# Substitutions in a nanobody against an HxlR-type helix-turn-helix protein

The surface covered by this nanobody lay on a bacterial HTH hxlR-type domain-containing protein and had three parts: the face of a helix, the adjoining β-strands, and a loop containing a proline followed by two glutamates.

Target sequence: MTTARRGDLFDPQCPTRQLLDRVGTKWTSMAIKVLADAAPEEVRFGELRRRMPGISQKMLSVTLQSLVRDGLVARRVEPTVPPAVHYRLTDLGHSLDGPLAALRTWAETHMATIEHNNLTYAQD

Starting nanobody sequence: QLQLVESGGGLVQAGGSMRLSCAASRNSDLTLMGWHRQAPGKQRELVAKIFEGGTEYADSVKGRFTISRDNTKNTVYLQMNSLKVEDTAVYYCAAQGRDWGNGWWGQGTQVTVSS

Structure prediction before any mutation:
Amino acid sequence: MTTARRGDLFDPQCPTRQLLDRVGTKWTSMAIKVLADAAPEEVRFGELRRRMPGISQKMLSVTLQSLVRDGLVARRVEPTVPPAVHYRLTDLGHSLDGPLAALRTWAETHMATIEHNNLTYAQD
Amino acid sequence: QLQLVESGGGLVQAGGSMRLSCAASRNSDLTLMGWHRQAPGKQRELVAKIFEGGTEYADSVKGRFTISRDNTKNTVYLQMNSLKVEDTAVYYCAAQGRDWGNGWWGQGTQVTVSS
Repeated sequence: MTTARRGDLFDPQCPTRQLLDRVGTKWTSMAIKVLADAAPEEVRFGELRRRMPGISQKMLSVTLQSLVRDGLVARRVEPTVPPAVHYRLTDLGHSLDGPLAALRTWAETHMATIEHNNLTYAQD
Repeated sequence: QLQLVESGGGLVQAGGSMRLSCAASRNSDLTLMGWHRQAPGKQRELVAKIFEGGTEYADSVKGRFTISRDNTKNTVYLQMNSLKVEDTAVYYCAAQGRDWGNGWWGQGTQVTVSS
């Protein structure tokens, strides 16, 4: 067994880079927030989609599959007709909610400044 | 069948402290426990949650409130220090189990902070 190692962002073979790509999307941030806000309640696929305006069904499915594969979200199928699919954060998923909320707060705080800078850049 | 029973609420002066308790009626392998609050005319909001990976707090209570869970894992506590009038609300215990299904809520306990 190798010495226990934390991820090294600047090692090209470190999987931290790929993890950041997966968790750094707006859809992941929104999905985590919706599930965190709903806890301890599970959330059905349709409700998740309604709370994430602009997401397609395919994009939501891909996002959730990725989160489930990474162990951030748990998926449960209720055997109704048609089957009802429910989602909730795992323990690891809850640990990601805080960091993402901090990033969202930063973005919301500075959005007006960033938008202004964008608009003035395009006019130059 | 599983019931969450809150206790410890009441009246306290601003700047004071209060400790809330919530006991689950049985140990149901609860993976997450937490506290929410609802002030009159407002939506229920998360206050604090505790899970195997750690704790999370609402920004409005960070540094003042501490959530903890006993060794039996069927009771959760909320230590509330430096209380403010805006902390006045009904406080609800919440829990989620490892098995699937919706979670559980307590019936709530009133906390009133007077100036």

All structures and binding effects described here were computed, not measured. Residues are numbered sequentially along each chain rather than by an antibody convention.

In the starting model, the nanobody's CDR1 and CDR2 loops met the target helix at Asp91, His94, Ser95 and Asp97. CDR3 covered the target loop from Pro40 to Glu42 and reached Arg76 and Arg88 on the strands. Each variant was made from, and compared with, the current lead, meaning the best design up to that point.

## E56Y+N102D

The first variant replaced Glu56 of CDR2 with tyrosine and Asn102 of CDR3 with aspartate. Glu56 had only grazed the target's His94, Ser95 and Gly98, while Asn102 had rested against target Glu41 and hydrogen-bonded to the backbone of Glu42.

Computed binding went up, and the variant became the current lead. Tyr56 lay against target Asp97 and Gly98, whereas Asp102 kept only a marginal contact with Glu42. Elsewhere, binder Asp59 gained a hydrogen bond to target Thr105, and binder Trp100 gained contact with target His86 and Tyr87. Removing a negative charge near Asp97 may have helped, but the effects of the two substitutions could not be separated.

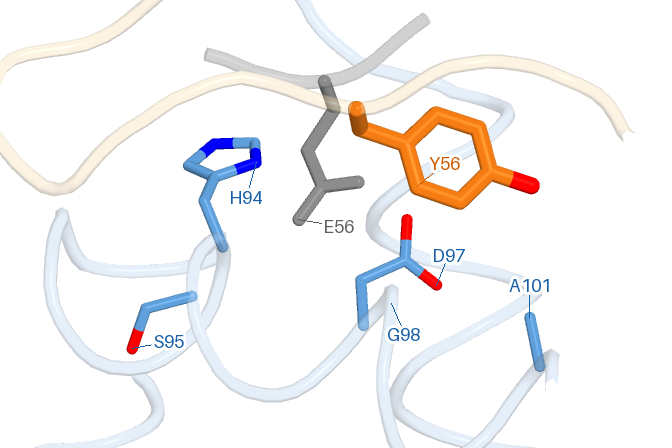
E56Y beside target His94, Ser95, Asp97 and Gly98, with the old side chain in gray, the new one in orange and target residues in blue. Throughout, dashed lines are the polar contacts of just the one model drawn; the text follows the consensus of the predictions, so the two can differ.

## Y56N

Binder Tyr56, which lay against Asp97 and Gly98 of the target helix, was next changed to asparagine. This raised computed binding again, so Asn56 was carried forward alongside Asp102.

The new side chain formed a hydrogen bond to the backbone of target His94. A small, neutral amide able to make a directed bond probably suited this polar stretch of helix better than a bulky ring did.

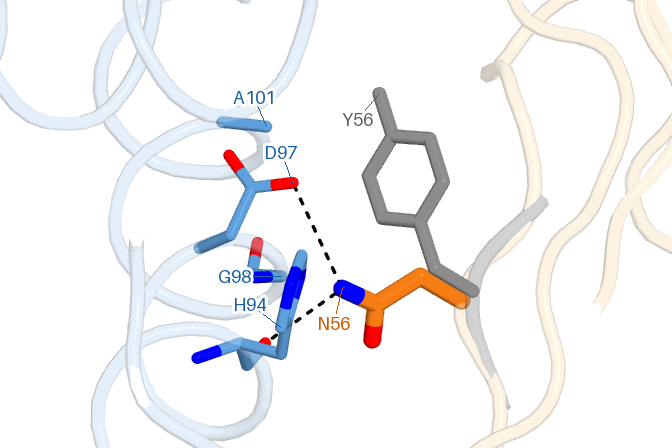
Y56N with target His94, Asp97, Gly98 and Ala101.

## Q96N

Gln96 in CDR3 was shortened by one methylene group to asparagine. The glutamine had hydrogen-bonded to the backbone of target Pro40 and made close contact with both Pro40 and Arg88.

Computed binding fell sharply, and the current lead was kept. Asn96 preserved the interactions with Pro40 but no longer reached Arg88, and binder Trp100 lost its contact with target His86. Glutamine's length was apparently needed to span the target's loop and strand, which shows how much a conservative substitution can alter.

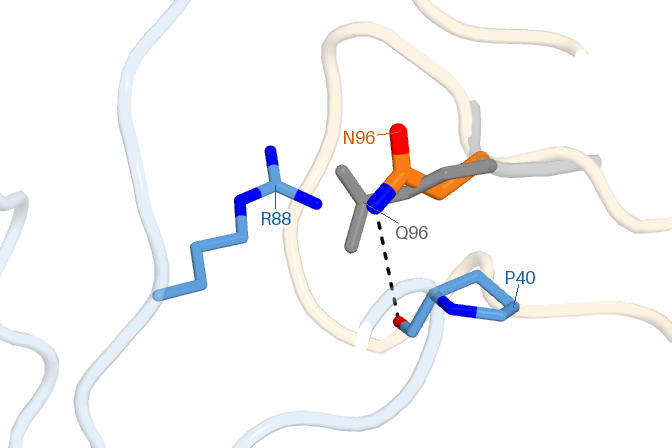
Q96N with target Pro40 and Arg88.

## G101K

Lysine was introduced at Gly101 of CDR3, whose backbone had formed a hydrogen bond with target Glu42. The result was a large drop in computed binding, and the substitution was not retained.

Lys101 found no stable partner on the target, and a new hydrogen bond from binder His36 to the backbone of target Ala39 did not compensate. A positive charge near a glutamate might look attractive, but the bond to Glu42 probably depended on a backbone shape that glycine adopts most easily.

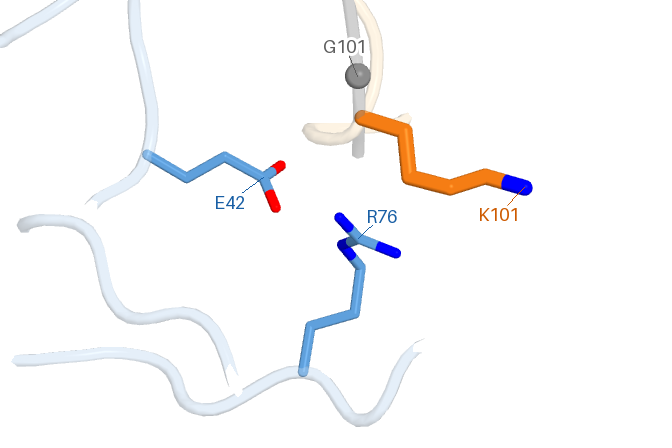
G101K with target Glu42 and Arg76.

## F51N

Phe51 of CDR2, whose ring rested on target His94 and Ser95, was exchanged for asparagine. Computed binding went down steeply, leaving the current lead in place.

The variant could not be positioned reliably on the target, so its contacts were unknown. A small polar amide presumably could not replace the broad nonpolar face that phenylalanine had presented to the helix.

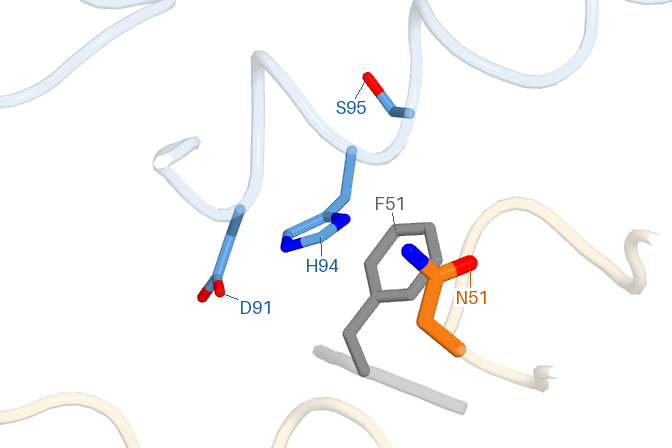
F51N with target Asp91, His94 and Ser95.

## W100P+W104Y

Two CDR3 tryptophans were replaced together, Trp100 by proline and Trp104 by tyrosine. Trp100 had spread across target Glu42 and the strand residues Ala74, Arg75, Arg76, His86, Tyr87 and Arg88. Trp104 had merely brushed target Pro40.

The pair lowered computed binding and was set aside. Pro100 contacted only Arg76, and Tyr104 remained at the fringe of Pro40. Hydrogen bonds from binder Asp59 to target Thr105 and from binder Gln96 to the Pro40 backbone also disappeared. Reduced coverage of the strands was the likelier cause, although neither substitution was tested alone.

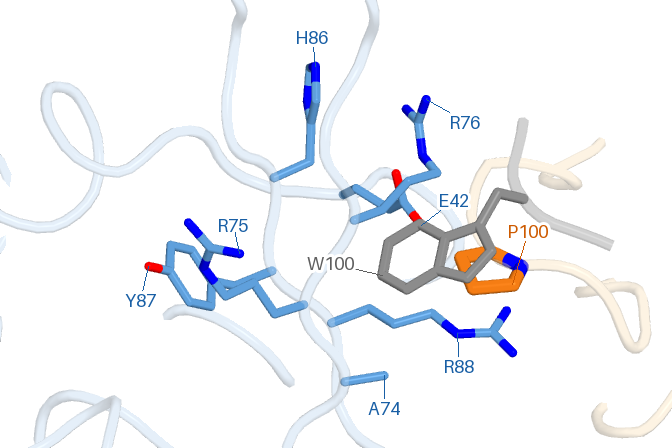
W100P with target Glu42, Ala74 to Arg76 and His86 to Arg88.

## L32V+G101W

This variant combined valine at Leu32 of CDR1 with tryptophan at Gly101 of CDR3. The leucine had leaned on target His94, and the glycine backbone had bonded to target Glu42.

Computed binding dropped far below that of the current lead, and neither substitution was kept. No dependable model of the complex emerged. The shorter valine may have fallen short of His94, and the added indole may have crowded the neighboring binder Trp100, but the share of each was unresolved.

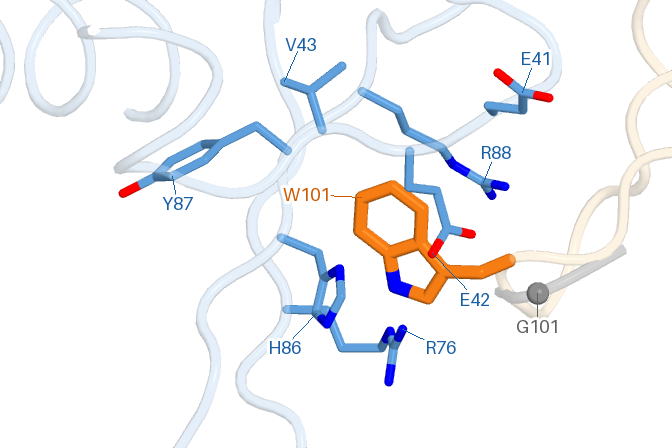
G101W, with the variant laid onto the earlier design's pose, near target Glu42, Arg76 and His86 to Arg88.

## K49S

Serine took the place of Lys49 in CDR2. The lysine had lain against target His94, hydrogen-bonded to it and formed a salt bridge with target Asp97.

A large loss of computed binding followed, so Lys49 stayed. The serine variant had no well-defined position on the target. Serine can form hydrogen bonds, but it has no positive charge to pair with Asp97 and was probably too short to reach His94.

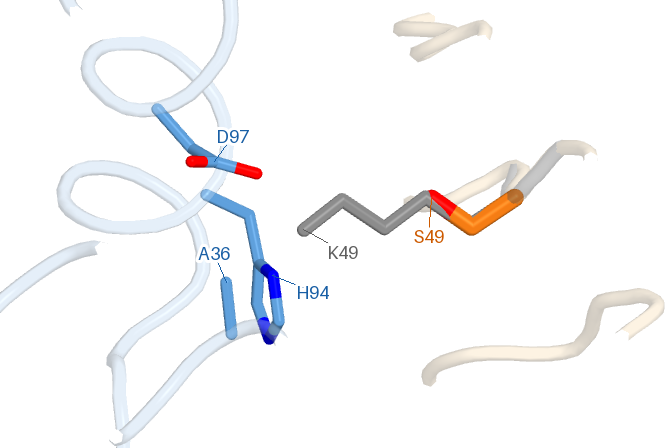
K49S, superimposed on the earlier design's pose, with target Ala36, His94 and Asp97.

## Q96F

Binder Gln96, which touched target Pro40 and Arg88 and bonded to the Pro40 backbone, was changed to phenylalanine. Computed binding went down markedly, and the variant was discarded.

Its placement was too uncertain for contacts to be assigned. Although aromatic rings often sit well against proline and arginine, phenylalanine could not supply the amide's hydrogen bond, and its rigid bulk may have fitted poorly between them.

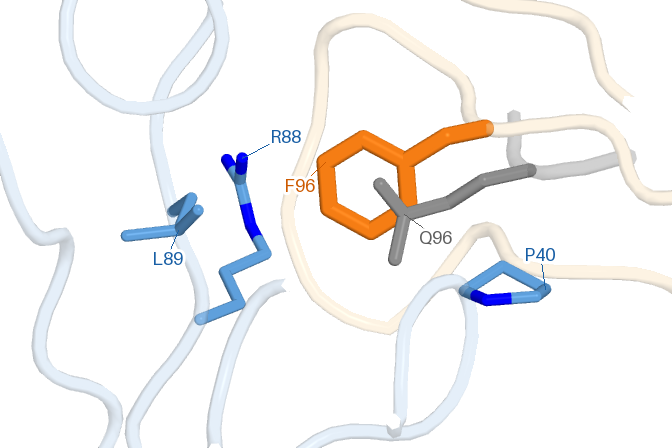
Q96F with target Pro40, Arg88 and Leu89.

## W100Y

Tyrosine was substituted for binder Trp100, which covered target Glu42 and the strand segments Ala74 to Arg76 and His86 to Arg88. Computed binding declined, and the current lead kept its tryptophan.

Tyr100 made only glancing contact with target Glu42 and Arg88. Aromatic character alone therefore seemed insufficient, and the larger, two-ring indole was probably needed to span this patch.

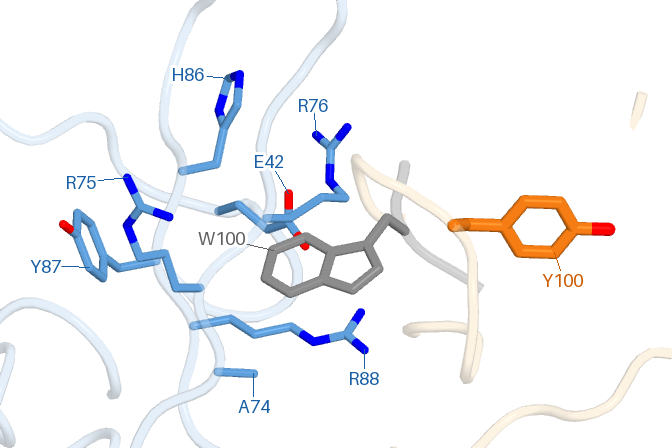
W100Y with target Glu42, Ala74 to Arg76 and His86 to Arg88.

## L32S

Leu32 of CDR1, in contact with target His94, was replaced by serine. This sent computed binding down by a wide margin, and leucine was retained.

The modelling gave no trustworthy arrangement of the two proteins. In the current lead, binder Leu32, Lys49 and Phe51 all converged on His94, so a small polar residue probably left a gap in the packing around that ring.

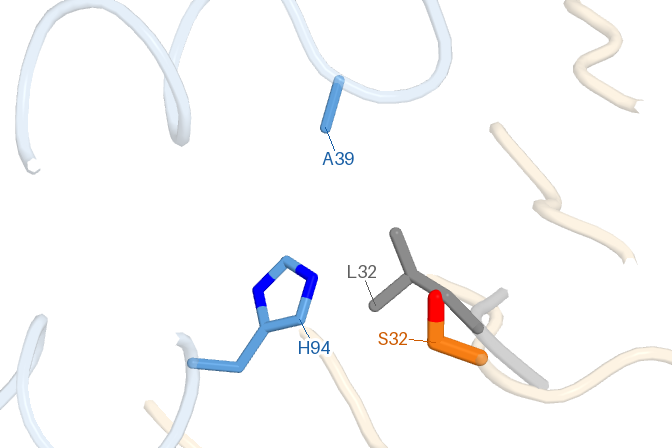
L32S with target Ala39 and His94.

## K49G+R98N

Lys49 of CDR2 became glycine, and Arg98 of CDR3 became asparagine. The lysine had engaged target His94 and Asp97, while the arginine had used its backbone to hydrogen-bond to target Arg88.

Computed binding fell heavily, and the pair was dropped. No reliable contacts could be read from the model. Since K49S alone had caused a large fall, removal of the lysine side chain was a plausible explanation, and the effect of R98N remained unknown.

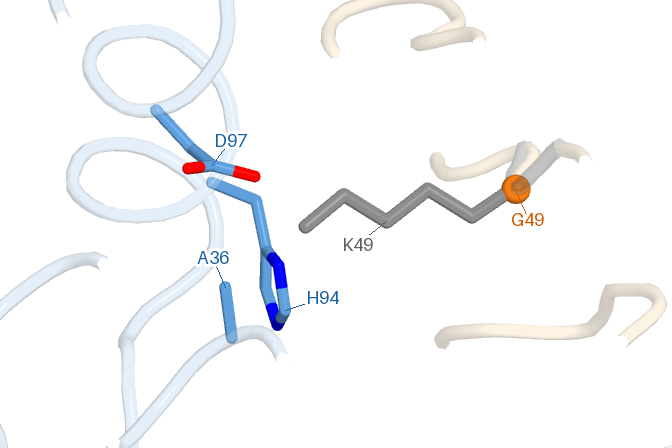
K49G, with the variant placed on the earlier design's pose, beside target Ala36, His94 and Asp97.

## F51H+D99Y

Histidine replaced binder Phe51, which rested on target His94 and Ser95, and tyrosine replaced Asp99 of CDR3, which scarcely reached target Arg88. Together they reduced computed binding greatly, and the current lead was unchanged.

The bound orientation could not be established. As with F51N, a smaller and more polar residue may have packed poorly on the helix, even though histidine preserved a ring. A contribution from D99Y could not be excluded.

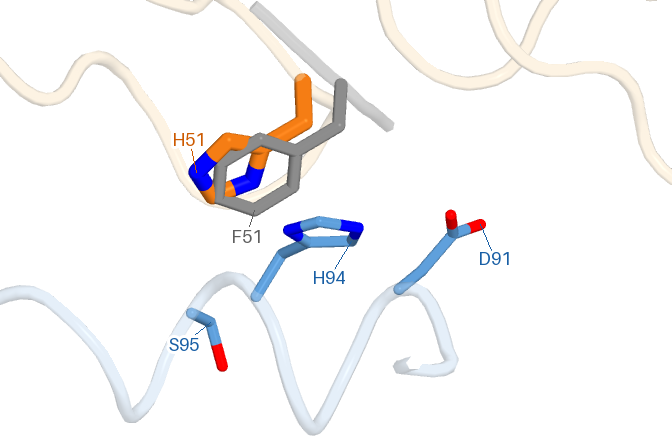
F51H with target Asp91, His94 and Ser95.

## G101R

Binder Gly101, linked through its backbone to target Glu42, was changed to arginine. Computed binding went down sharply, and glycine remained in the current lead.

The variant yielded no convincing bound structure. The result echoed G101K and suggested that any attraction between a basic side chain and Glu42 was outweighed by the loss of glycine's compactness and flexibility.

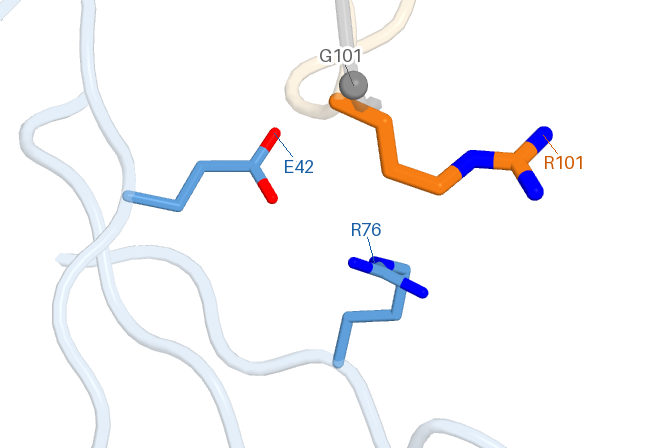
G101R, overlaid on the earlier design's pose, with target Glu42 and Arg76.

## G53S

Gly53 of CDR2, linked through its backbone to target Asp91, was changed to serine. Computed binding went up, and this variant became the current lead.

Ser53 kept the backbone hydrogen bond and added another to Asp91 through its side chain. A hydroxyl is a good donor to a carboxylate, and serine was probably small enough to supply one without disturbing the loop. Thus two glycines with similar backbone contacts, Gly53 and Gly101, had responded differently to the side chains tried.

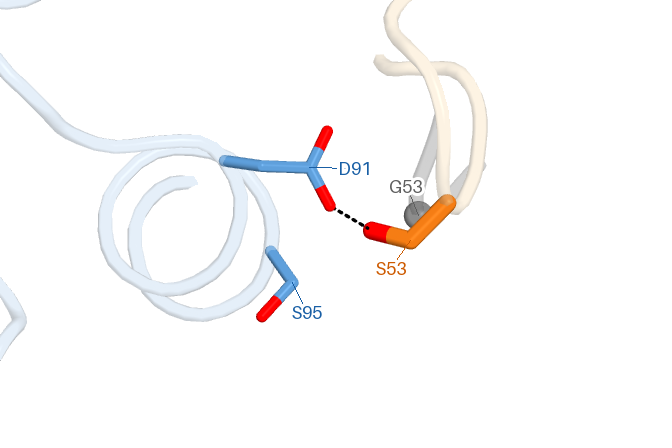
G53S with target Asp91 and Ser95.

## W100P+G101W

Proline at binder Trp100 and tryptophan at Gly101 in effect moved the indole one position along CDR3. Trp100 had covered target Glu42 and the strands, and the Gly101 backbone had bonded to Glu42.

Computed binding decreased, so the pair was not carried forward. Pro100 made no lasting target contact, but Trp101 settled against target Glu42, Ala74, Arg75, Arg76 and Arg88. Contact with target His86 and Tyr87 was missing, as was the bond from the backbone of binder Arg98 to target Arg88. The relocated ring appeared to replace the original only in part.

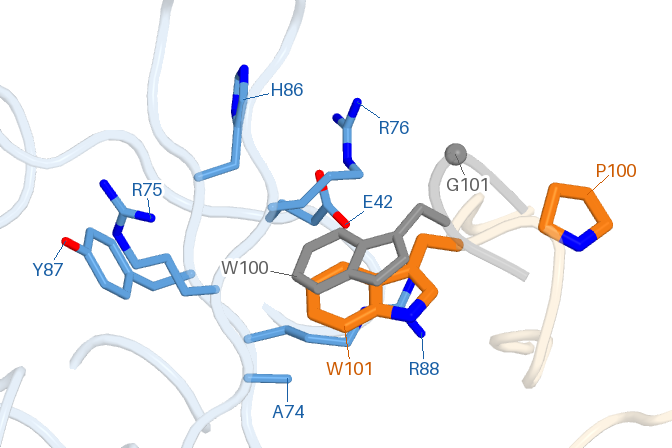
W100P+G101W with target Glu42, Ala74 to Arg76 and His86 to Arg88.

## S53E+Q96H

Glutamate replaced binder Ser53, which hydrogen-bonded to target Asp91, and histidine replaced binder Gln96, which bridged target Pro40 and Arg88. There was a steep fall in computed binding, and both substitutions were rejected.

Glu53 kept the backbone bond and touched target Asp91 and Ser95, but brought its negative charge close to that of Asp91. His96 contacted Pro40 and Arg88, exchanging the hydrogen bond to the Pro40 backbone for one to Arg88. Binder Phe51 and Glu52 gained contact with Asp91, while binder Asp59 lost its bond to target Thr105. Charge repulsion, the lost hydrogen bonds or both may have outweighed the added packing.

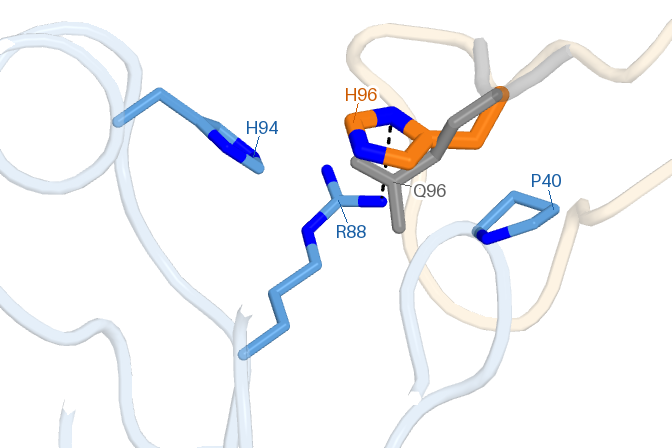
Q96H with target Pro40, Arg88 and His94.

## G101D

Aspartate was placed at binder Gly101, the backbone partner of target Glu42. Computed binding went down, and the current lead stood.

Asp101 had no persistent contact with the target. Repulsion from Glu42 was possible, but lysine and arginine had caused larger losses, so the absence of glycine offered a more consistent explanation than charge did.

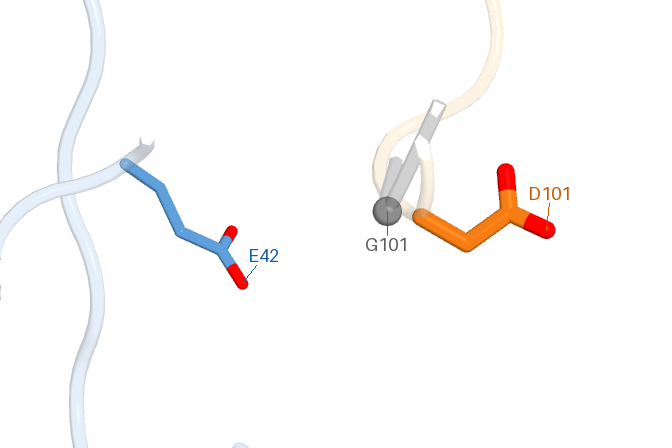
G101D with target Glu42.

## The resulting design and the target's preferences

The best design overall was the G53S variant, which differed from the start by G53S+E56N+N102D.

Final nanobody sequence: QLQLVESGGGLVQAGGSMRLSCAASRNSDLTLMGWHRQAPGKQRELVAKIFESGTNYADSVKGRFTISRDNTKNTVYLQMNSLKVEDTAVYYCAAQGRDWGDGWWGQGTQVTVSS

Its computed binding was far above that of the starting nanobody, and its interface was predicted with moderate confidence. In this model, binder Asn56 hydrogen-bonded to target Asp97 as well as to the His94 backbone.

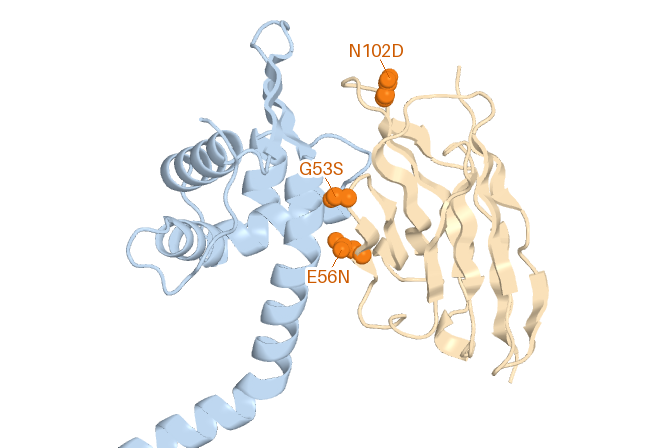
The whole final complex, with the target in pale blue, the binder in pale orange and the side chains that differ from the start as orange spheres.

Along the target helix, the predictions favored nonpolar packing around His94 by binder Leu32 and Phe51, together with the long, positive Lys49 opposite target Asp97. Small, neutral hydrogen-bonding residues suited the acidic surroundings, with binder Ser53 facing target Asp91 and binder Asn56 facing His94 and Asp97.

Over the target's loop and strands, they favored glutamine at binder position 96 to bridge Pro40 and Arg88, tryptophan at 100 to cover the strands, and glycine at 101 to preserve the backbone bond to Glu42. Binder Asp102 was carried along, but its own contribution was never isolated.

The predictions argued against smaller or more polar residues at binder positions 32 and 51, removal of Lys49, shortening or enlarging Gln96, a smaller ring at 100, and charged or bulky side chains at 101. Less certainly, because the evidence came from paired substitutions, they also disfavored acidic residues at binder positions 53 and 56, next to the aspartates of the target helix.